# Mutating a nanobody against a Paenibacillus DUF3221 domain-containing protein

Target sequence: MKIFALLLTVLLTFSGCSSMESEGGAQRTEIIGNVTAEQLLAREPGADIFQWEGLVYLNAEEIEWVQEEELEPGDLVGTIQQVYEQNRPFVDGMATVLPEGTEIYESKPHLGPILLAKKGDTYIKYLALIEG

Starting nanobody, numbered sequentially like the target: QVQLQQSGGGLVQAGGSLRLSCAASGRTSNIQNMGWFRQAPGKEREFVGGIFWRFDSTTYADSVRGRFTISRDDAKATVYLQMNSLKPEDTAVYYCATSDSLIGIRNPEKYGIWGQGTQVTVSS

Here is the predicted structure of the unmutated complex.
Amino acid sequence: MKIFALLLTVLLTFSGCSSMESEGGAQRTEIIGNVTAEQLLAREPGADIFQWEGLVYLNAEEIEWVQEEELEPGDLVGTIQQVYEQNRPFVDGMATVLPEGTEIYESKPHLGPILLAKKGDTYIKYLALIEG
Amino acid sequence: QVQLQQSGGGLVQAGGSLRLSCAASGRTSNIQNMGWFRQAPGKEREFVGGIFWRFDSTTYADSVRGRFTISRDDAKATVYLQMNSLKPEDTAVYYCATSDSLIGIRNPEKYGIWGQGTQVTVSS
């Protein structure tokens, strides 16, 4: 009878349709450990970053708590060694925006995850992307 | 300046599912990370999972990976914790928290604003 077929079809379609689809937000990439340069650049291809001692440092101009810190350059910790090229792994001393030879300083007072890059007579704050 | 209101939780049998919500209000534009933590009786608060707002990316404690999923609704400034395949050892008070720090997503000391907590009880 037509009524029996309709009831069975409705049950199957509701069960199948409701259970197959994620109703929550978008699928999200999982980050395990500290964010890598490759992971960040996949999300933000134009990101201003460098890598130093295994950590990715991000230009912190948009990060209010970092910009509120009154910091001066401390000790020189090194210089940018090379500019990132897409066909190579991202390694320590590599930067996407900062030119080769850019001097990198510790912050003063010392705020552990912040380094300062010298640009002419000014300094740009960079924040290490650590998970803690 | 930011306030967090949690909802969801309750009693569920092992193998069941629950969805927790954490709605932020106030000055939410400064949120960089949102995290879920839990505390069982007699234990320290532990990280469960979190979301990096900027990168729209998540991370999870090993004990919940593959069972718990974090999602968000930007229009409501709300984060969800979908908990599937629940086990008795998931029994705890669950807290959401926000941070204006881009770092230390697993570190409860980096979170300045905390929700009130909600009990999740998983019975065998």
């Amino acid at each position: 009878m037509k009524i029996f077929a309709l009831l069975l079809t409705v049950l199957l379609t509701f069960s199948g349709c409701s259970s197959m689809e994620s109703e929550g937000g978008a699928q999200r990439t999982e980050i395990i450990g500290n964010v890598t340069a490759e992971q960040l650049l996949a999300r933000e291809p134009g990101a201003d970053i460098f890598q130093w001692e295994g950590l990715v440092y991000l230009n912190a101009e948009e990060i209010e708590w970092v910009q509120e810190e009154e910091l001066e350059p401390g000790d020189l910790v090194g210089t940018i060694q090379q500019v990132y090229e897409q066909n190579r792994p991202f390694v320590d001393g590599m930067a996407t925006v900062l030119p080769e030879g850019t001097e990198i300083y510790e912050s003063k007072p010392h705020l552990g995850p912040i380094l300062l890059a010298k640009k002419g007579d000014t300094y740009i704050k960079y924040l290490a992307l650590i998970e803690g | 300046q930011v306030q967090l209101q949690q909802s969801g939780g309750g009693l569920v049998q092992a193998g069941g599912s629950l969805r927790l919500s954490c709605a932020a209000s106030g000055r939410t534009s400064n949120i960089q990370n949102m995290g879920w933590f839990r505390q069982a009786p007699g234990k320290e608060r532990e990280f469960v999972g979190g979301i990096f707002w900027r990168f729209d990316s998540t991370t999870y404690a090993d004990s919940v990976r593959g069972r718990f999923t974090i999602s968000r609704d930007d229009a409501k400034a709300t984060v969800y914790l979908q908990m599937n395949s629940l086990k008795p050892e998931d029994t705890a008070v669950y807290y959401c928290a926000t941070s204006d720090s881009l770092i230390g997503i697993r570190n409860p000391e980096k979170y300045g604003i905390w929700g009130q907590g909600t009990q999740v009880t998983v019975s065998s």

All structures and binding changes described here are computed predictions, not measurements.

## I103E + G104L

The model reports greatly impaired binding for I103E + G104L. In the starting design, which is the current lead, Ile103 of CDR3 rests against the target's Pro113, Leu127 and Ile130, while Gly104 hydrogen-bonds to Ile130, backbone to backbone. The mutant has no reliable pose. A charge on this nonpolar patch could be costly, as could a side chain replacing glycine, but the pair cannot be separated.

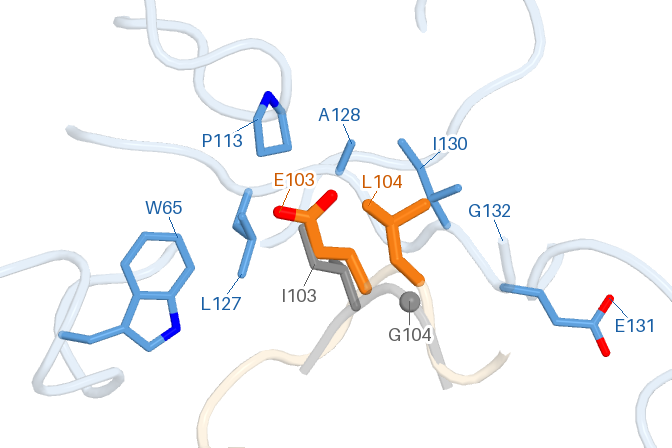
I103E + G104L near target Pro113, Leu127 and Ile130, with old side chains gray, new ones orange and target residues blue. Throughout, dashed lines are the polar contacts of just the one model drawn; the text counts only contacts that most of the models share.

## I103L

With I103L, predicted binding deteriorates sharply versus the current lead. Leucine is as hydrophobic as isoleucine but branches farther from the backbone, which might suit the target's Pro113, Leu127 and Ile130 less well. The model cannot place the mutant with confidence, so no contacts explain why so small a change costs so much.

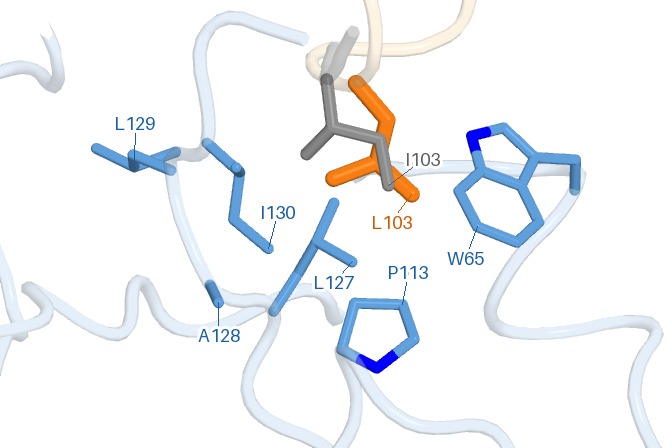
I103L beside target Pro113, Leu127 and Ile130.

## R54Y

Given R54Y, the mutant is expected to fall far short of the current lead. Arg54 in CDR2 lies against the target's Glu44 and forms a salt bridge with it. Tyrosine lacks the positive charge, and no dependable pose emerges, suggesting that the charge pairing helps anchor the loop.

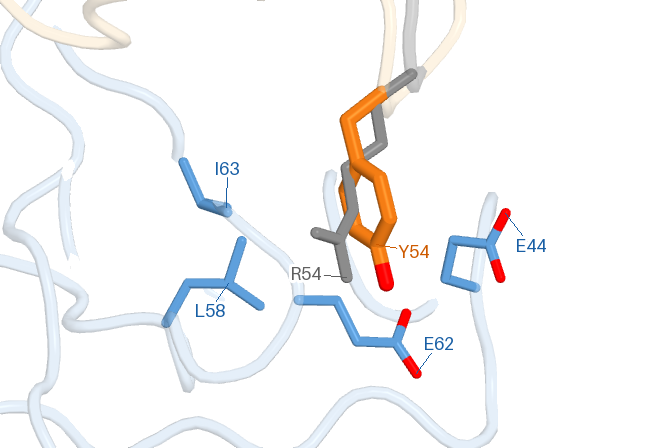
R54Y near target Glu44.

## D100L + R106D

Modelled engagement of the target wanes greatly with D100L + R106D. In the lead's CDR3, Asp100 makes a backbone hydrogen bond with the target's Trp65, and Arg106 forms a salt bridge with its Glu131. Aspartate at 106 could repel that glutamate, but the mutant's pose is uncertain and D100L may share the blame.

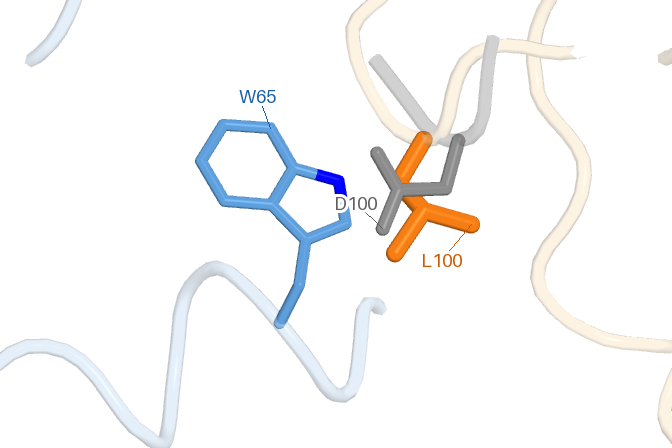
D100L beside target Trp65.

## D56E + I105L

According to the model, D56E + I105L likely diminishes binding by a wide margin. Asp56 in CDR2 forms salt bridges with the target's Arg28 and Arg43, and Ile105 in CDR3 pairs its backbone with Glu131. Although charge and hydrophobicity are conserved, no trustworthy pose results. Side-chain length or branching may matter at either position.

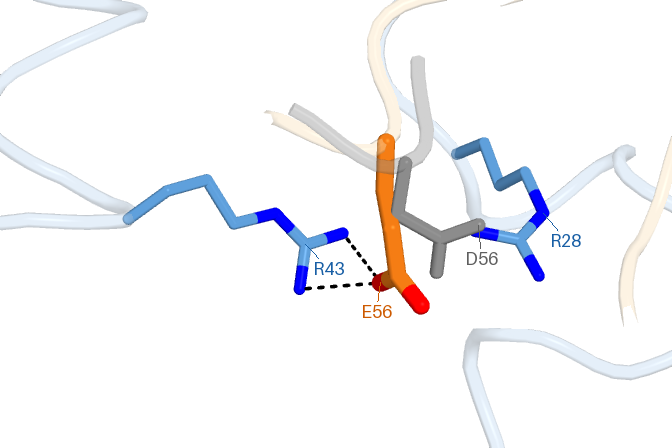
D56E near target Arg28 and Arg43.

## R106N

With R106N installed, the nanobody is predicted to be a superior binder. Asn106 stays against the target's Glu131, replacing the salt bridge with a hydrogen bond. Elsewhere in CDR3, Ile103 gains contact with the target's Trp65, while Asp100 loses its hydrogen bond to that residue. A short, neutral side chain may let the loop settle more comfortably. This mutant becomes the current lead.

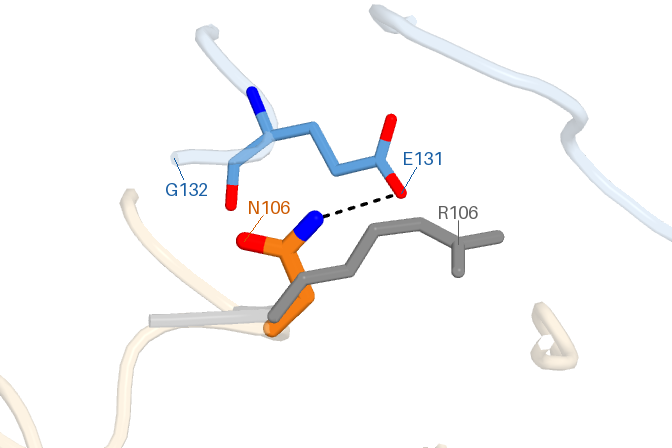
R106N beside target Glu131 and Gly132.

## F55W + T58V

The model reports greatly improved binding for F55W + T58V, both in CDR2. Like phenylalanine, Trp55 touches the target's Leu40 and Leu129 and makes a backbone hydrogen bond with Arg43. It gives up Val35 but leans on Arg43 and hydrogen-bonds to Glu44, something tryptophan's ring NH allows. Val58 retains threonine's contact with the target's Arg28 and its backbone bonds to Thr29 and Ile31, and also meets Glu30.

The binder's Ile103 now reaches target Leu129, while Ile51 loses Arg28 and Asp56 loses its salt bridge to Arg43. Neither mutation can be credited alone, and both pass into the current lead.

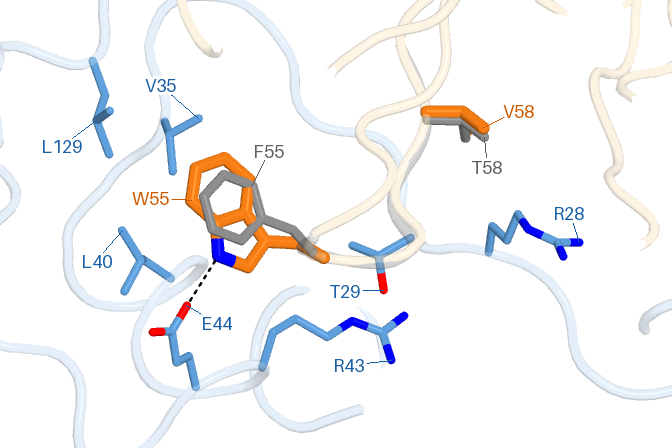
F55W + T58V among target Arg28, Thr29, Leu40, Arg43, Glu44 and Leu129.

## L102F + N106R

With L102F + N106R, predicted binding deteriorates steeply versus the current lead. In the lead's CDR3, Leu102 sits against the target's Leu129, and Asn106 shares a backbone hydrogen bond with Glu131. The mutant cannot be placed reliably. Restoring arginine undoes an earlier gain, and phenylalanine may also crowd the site, but their shares are unknown.

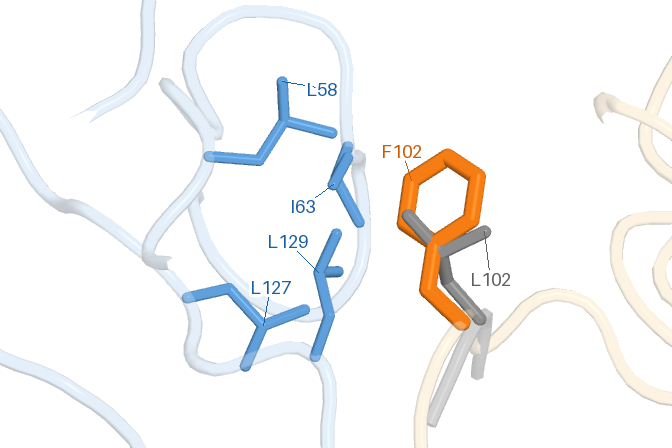
L102F near target Leu58, Ile63, Leu127 and Leu129.

## D56Q + D100V

Given D56Q + D100V, the mutant is expected to fall well short of the current lead. The nanobody adopts a different pose. Asp56 forms a salt bridge with the target's Arg28, whereas neutral Gln56 finds no lasting partner. Asp100 only grazes the target's Ile63 and Trp65, while Val100 pairs its backbone with Gly132. Losing the salt bridge may unseat CDR2, though the valine could also drive the shift.

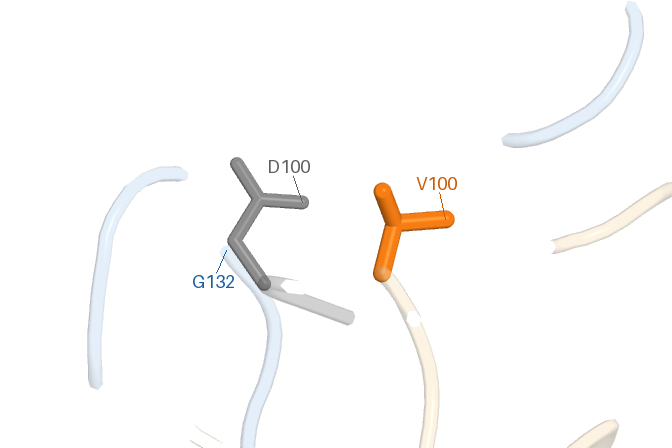
D100V near target Gly132, with the old binder laid onto the new pose.

## D56Y + I105V

Modelled engagement drops heavily with D56Y + I105V, and the pose is unresolved. Tyrosine removes the charge that pairs Asp56 with the target's Arg28. Valine shortens residue 105, whose backbone bonds to the target's Glu131 in the lead. The lost charge is a plausible cause, but it is not isolated.

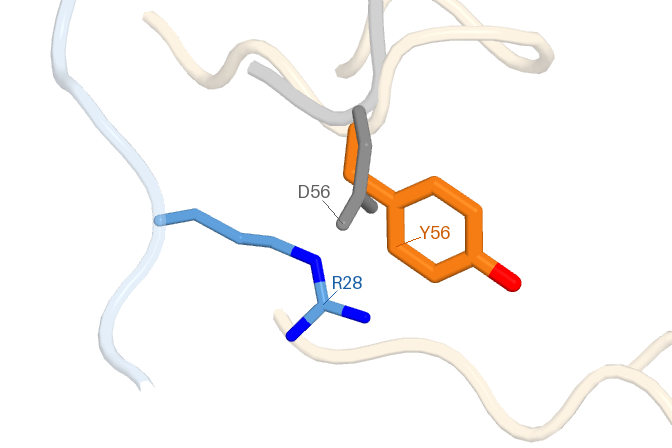
D56Y near target Arg28, with the mutant laid onto the earlier design's pose.

## S57F

From what the model says, S57F likely enhances binding. Ser57 in CDR2 touches only the target's Ile31, whereas Phe57 also reaches Thr29, Val35, Gln39, Leu40 and Arg43. The ring appears to fill a hollow lined by nonpolar groups and the carbon stems of polar side chains.

Elsewhere, the binder's Trp55 gains target Leu58 and Asn106 hydrogen-bonds to Glu131, while Phe52 loses Ile31, Ile103 loses Leu129, and framework Arg65 no longer packs against Glu30. S57F joins the current lead.

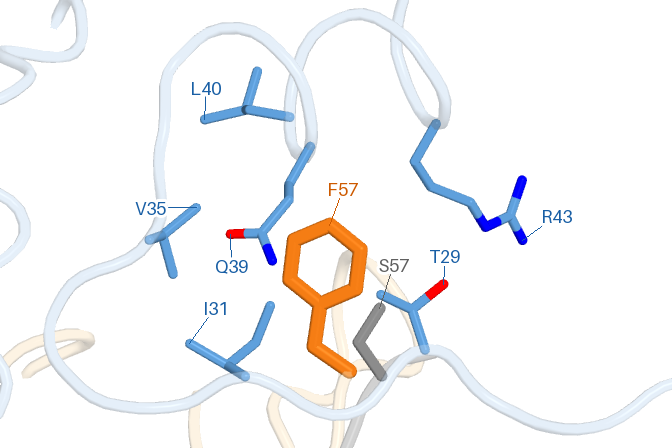
S57F among target Thr29, Ile31, Val35, Gln39, Leu40 and Arg43.

## S101W

With S101W installed, the nanobody is predicted to be a roughly equivalent binder. Trp101 in CDR3 keeps serine's backbone hydrogen bond with the target's Trp65 and adds packing against it. The extra contact apparently contributes little, and the lead keeps serine.

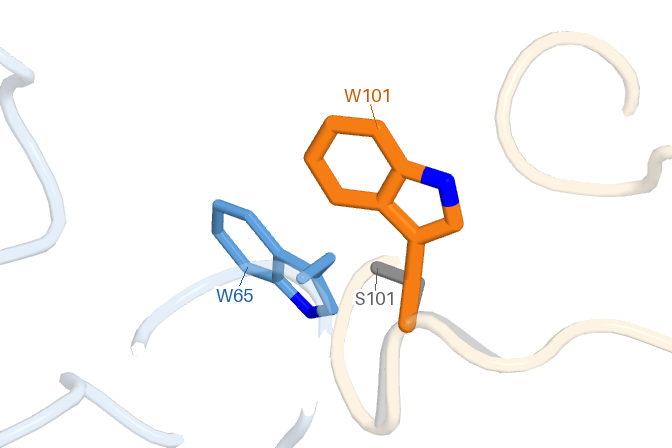
S101W beside target Trp65.

## I103M

The model reports essentially unaltered binding for I103M. Ile103 touches the target's Trp65, Pro113, Leu127 and Ile130, but Met103 retains only Pro113. A new hydrogen bond from the binder's Asn107 to the backbone of target Gly132 may compensate. This lead may also be more forgiving than the starting design, in which leucine was tested. Isoleucine stays.

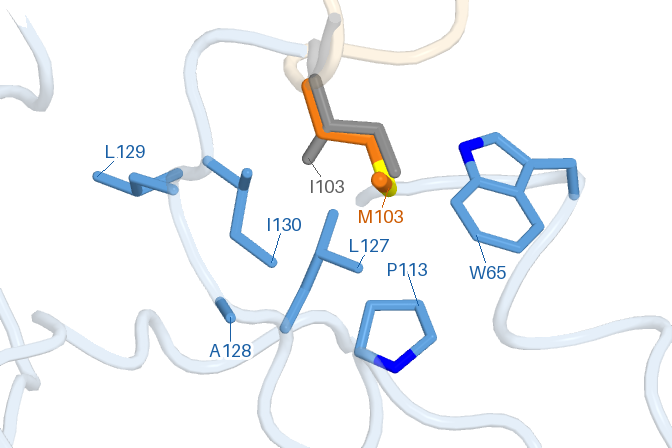
I103M near target Trp65, Pro113, Leu127 and Ile130.

## V58L + D100E

With V58L + D100E, predicted binding holds about steady versus the current lead. Leu58 loses contact with the target's Glu30 but preserves the packing on Arg28 and the backbone bonds to Thr29 and Ile31, which may matter more. Glu100 trades a glancing contact with the target's Ile63 and Trp65 for a position near the like-charged Glu64, with no evident net penalty. Neither mutation is kept.

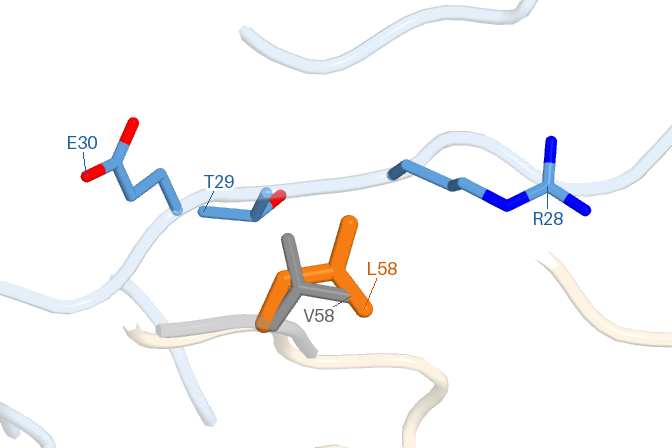
V58L beside target Arg28, Thr29 and Glu30.

## I103F

Given I103F, the mutant is expected to roughly equal the current lead. Phe103 covers the same target residues as isoleucine: Trp65, Pro113, Leu127 and Ile130. The binder's Asp100 packs against Trp65 and takes over the backbone hydrogen bond from Ser101, and its Asn30 bonds to target Glu64. The patch seems to accept a ring without rewarding it, so the lead is unchanged.

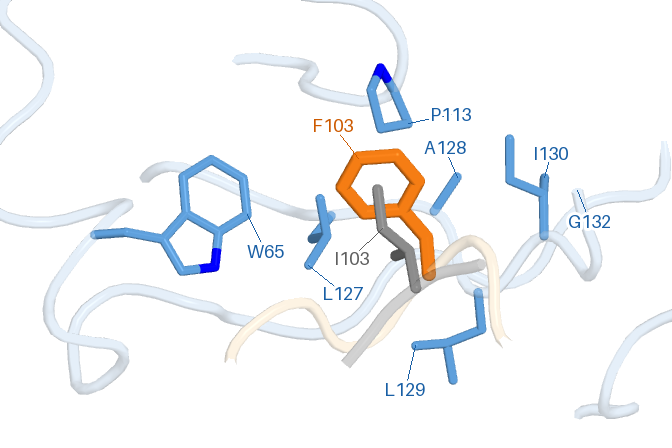
I103F near target Trp65, Pro113, Leu127 and Ile130.

## F57G

Modelled engagement of the target wanes severely with F57G. Glycine merely brushes the target's Thr29 and Ile31, vacating the space that phenylalanine fills. The binder's Phe52 shifts from target Val35 to Ile31, and Trp55 loses Leu58. This single mutation supports the importance of bulk at 57, although glycine's flexibility may add to the loss.

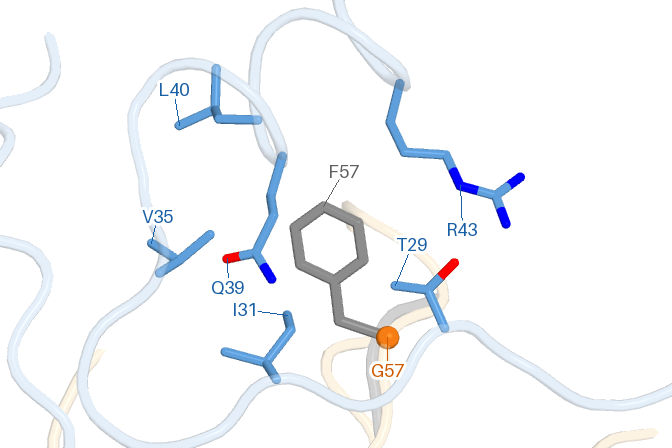
F57G among target Thr29, Ile31, Val35, Gln39, Leu40 and Arg43.

## D56P + F57M

According to the model, D56P + F57M likely diminishes binding greatly. Pro56 touches the target's Arg28 and Arg43 and gains a backbone bond to Thr29, but forfeits the salt bridge. Met57 keeps the target's Ile31, Val35, Gln39 and Arg43 while losing Thr29 and Leu40, and the binder's Trp55 loses its backbone bond with Arg43. Lost charge, poorer filling and a constrained backbone could each contribute. The lead stands.

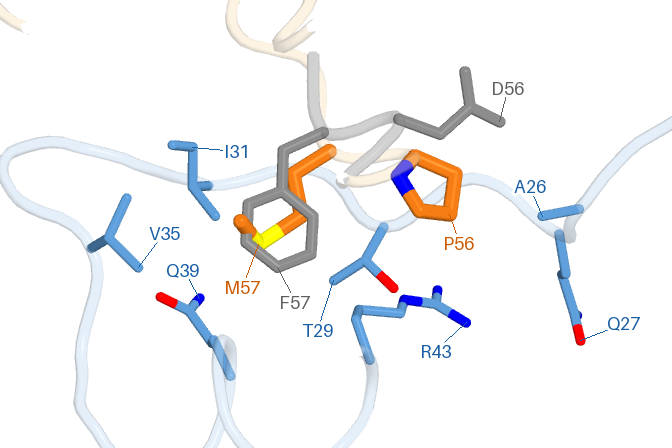
D56P + F57M near target Thr29, Ile31, Val35, Gln39 and Arg43.

## What this target wants from a binder

The best design carries F55W + S57F + T58V + R106N. It has a confidently modelled interface and is predicted to bind far better than the starting nanobody.

Final sequence: QVQLQQSGGGLVQAGGSLRLSCAASGRTSNIQNMGWFRQAPGKEREFVGGIFWRWDFVTYADSVRGRFTISRDDAKATVYLQMNSLKPEDTAVYYCATSDSLIGINNPEKYGIWGQGTQVTVSS

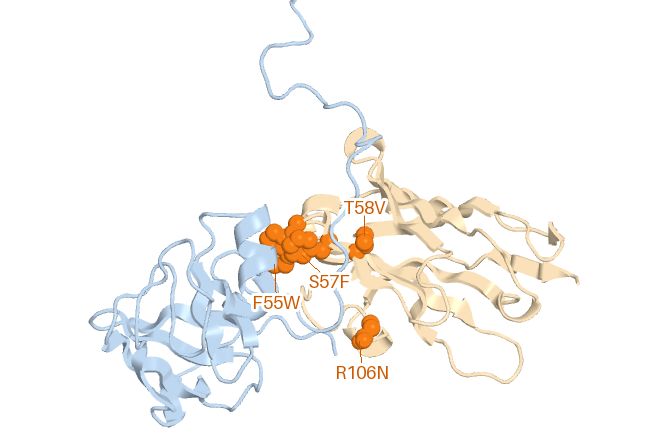
The whole final complex, with the target pale blue, the binder pale orange and side chains that differ from the start as orange spheres.

In CDR2, the predictions favor an aromatic core flanked by complementary charges. Phe57 fills the space around the target's Ile31, Val35 and Leu40, and Trp55, introduced together with Val58, lies against Leu40, Leu58 and Leu129. On either side, Arg54 pairs with target Glu44 and Asp56 with target Arg28. Position 58 holds the target's Thr29 and Ile31 through its backbone and appears to accept valine or leucine.

In CDR3, the predictions favor a hydrophobic residue at 103 against the target's Trp65, Pro113, Leu127 and Ile130. Isoleucine serves, and phenylalanine or methionine matches it in the improved design. Binder residues 104 to 106 pair their backbone with the target's Ile130 and Glu131, with neutral asparagine preferred over arginine at 106. Extra bulk at 101 brings no predicted gain.

The clearest changes to avoid are glycine at 57, tyrosine at 54 and, at least in the starting design, leucine at 103. Every replacement of Asp56 also comes with a large predicted loss, although always alongside another mutation. The same caveat applies to Leu102, Gly104 and Ile105, which the predictions give no reason to change.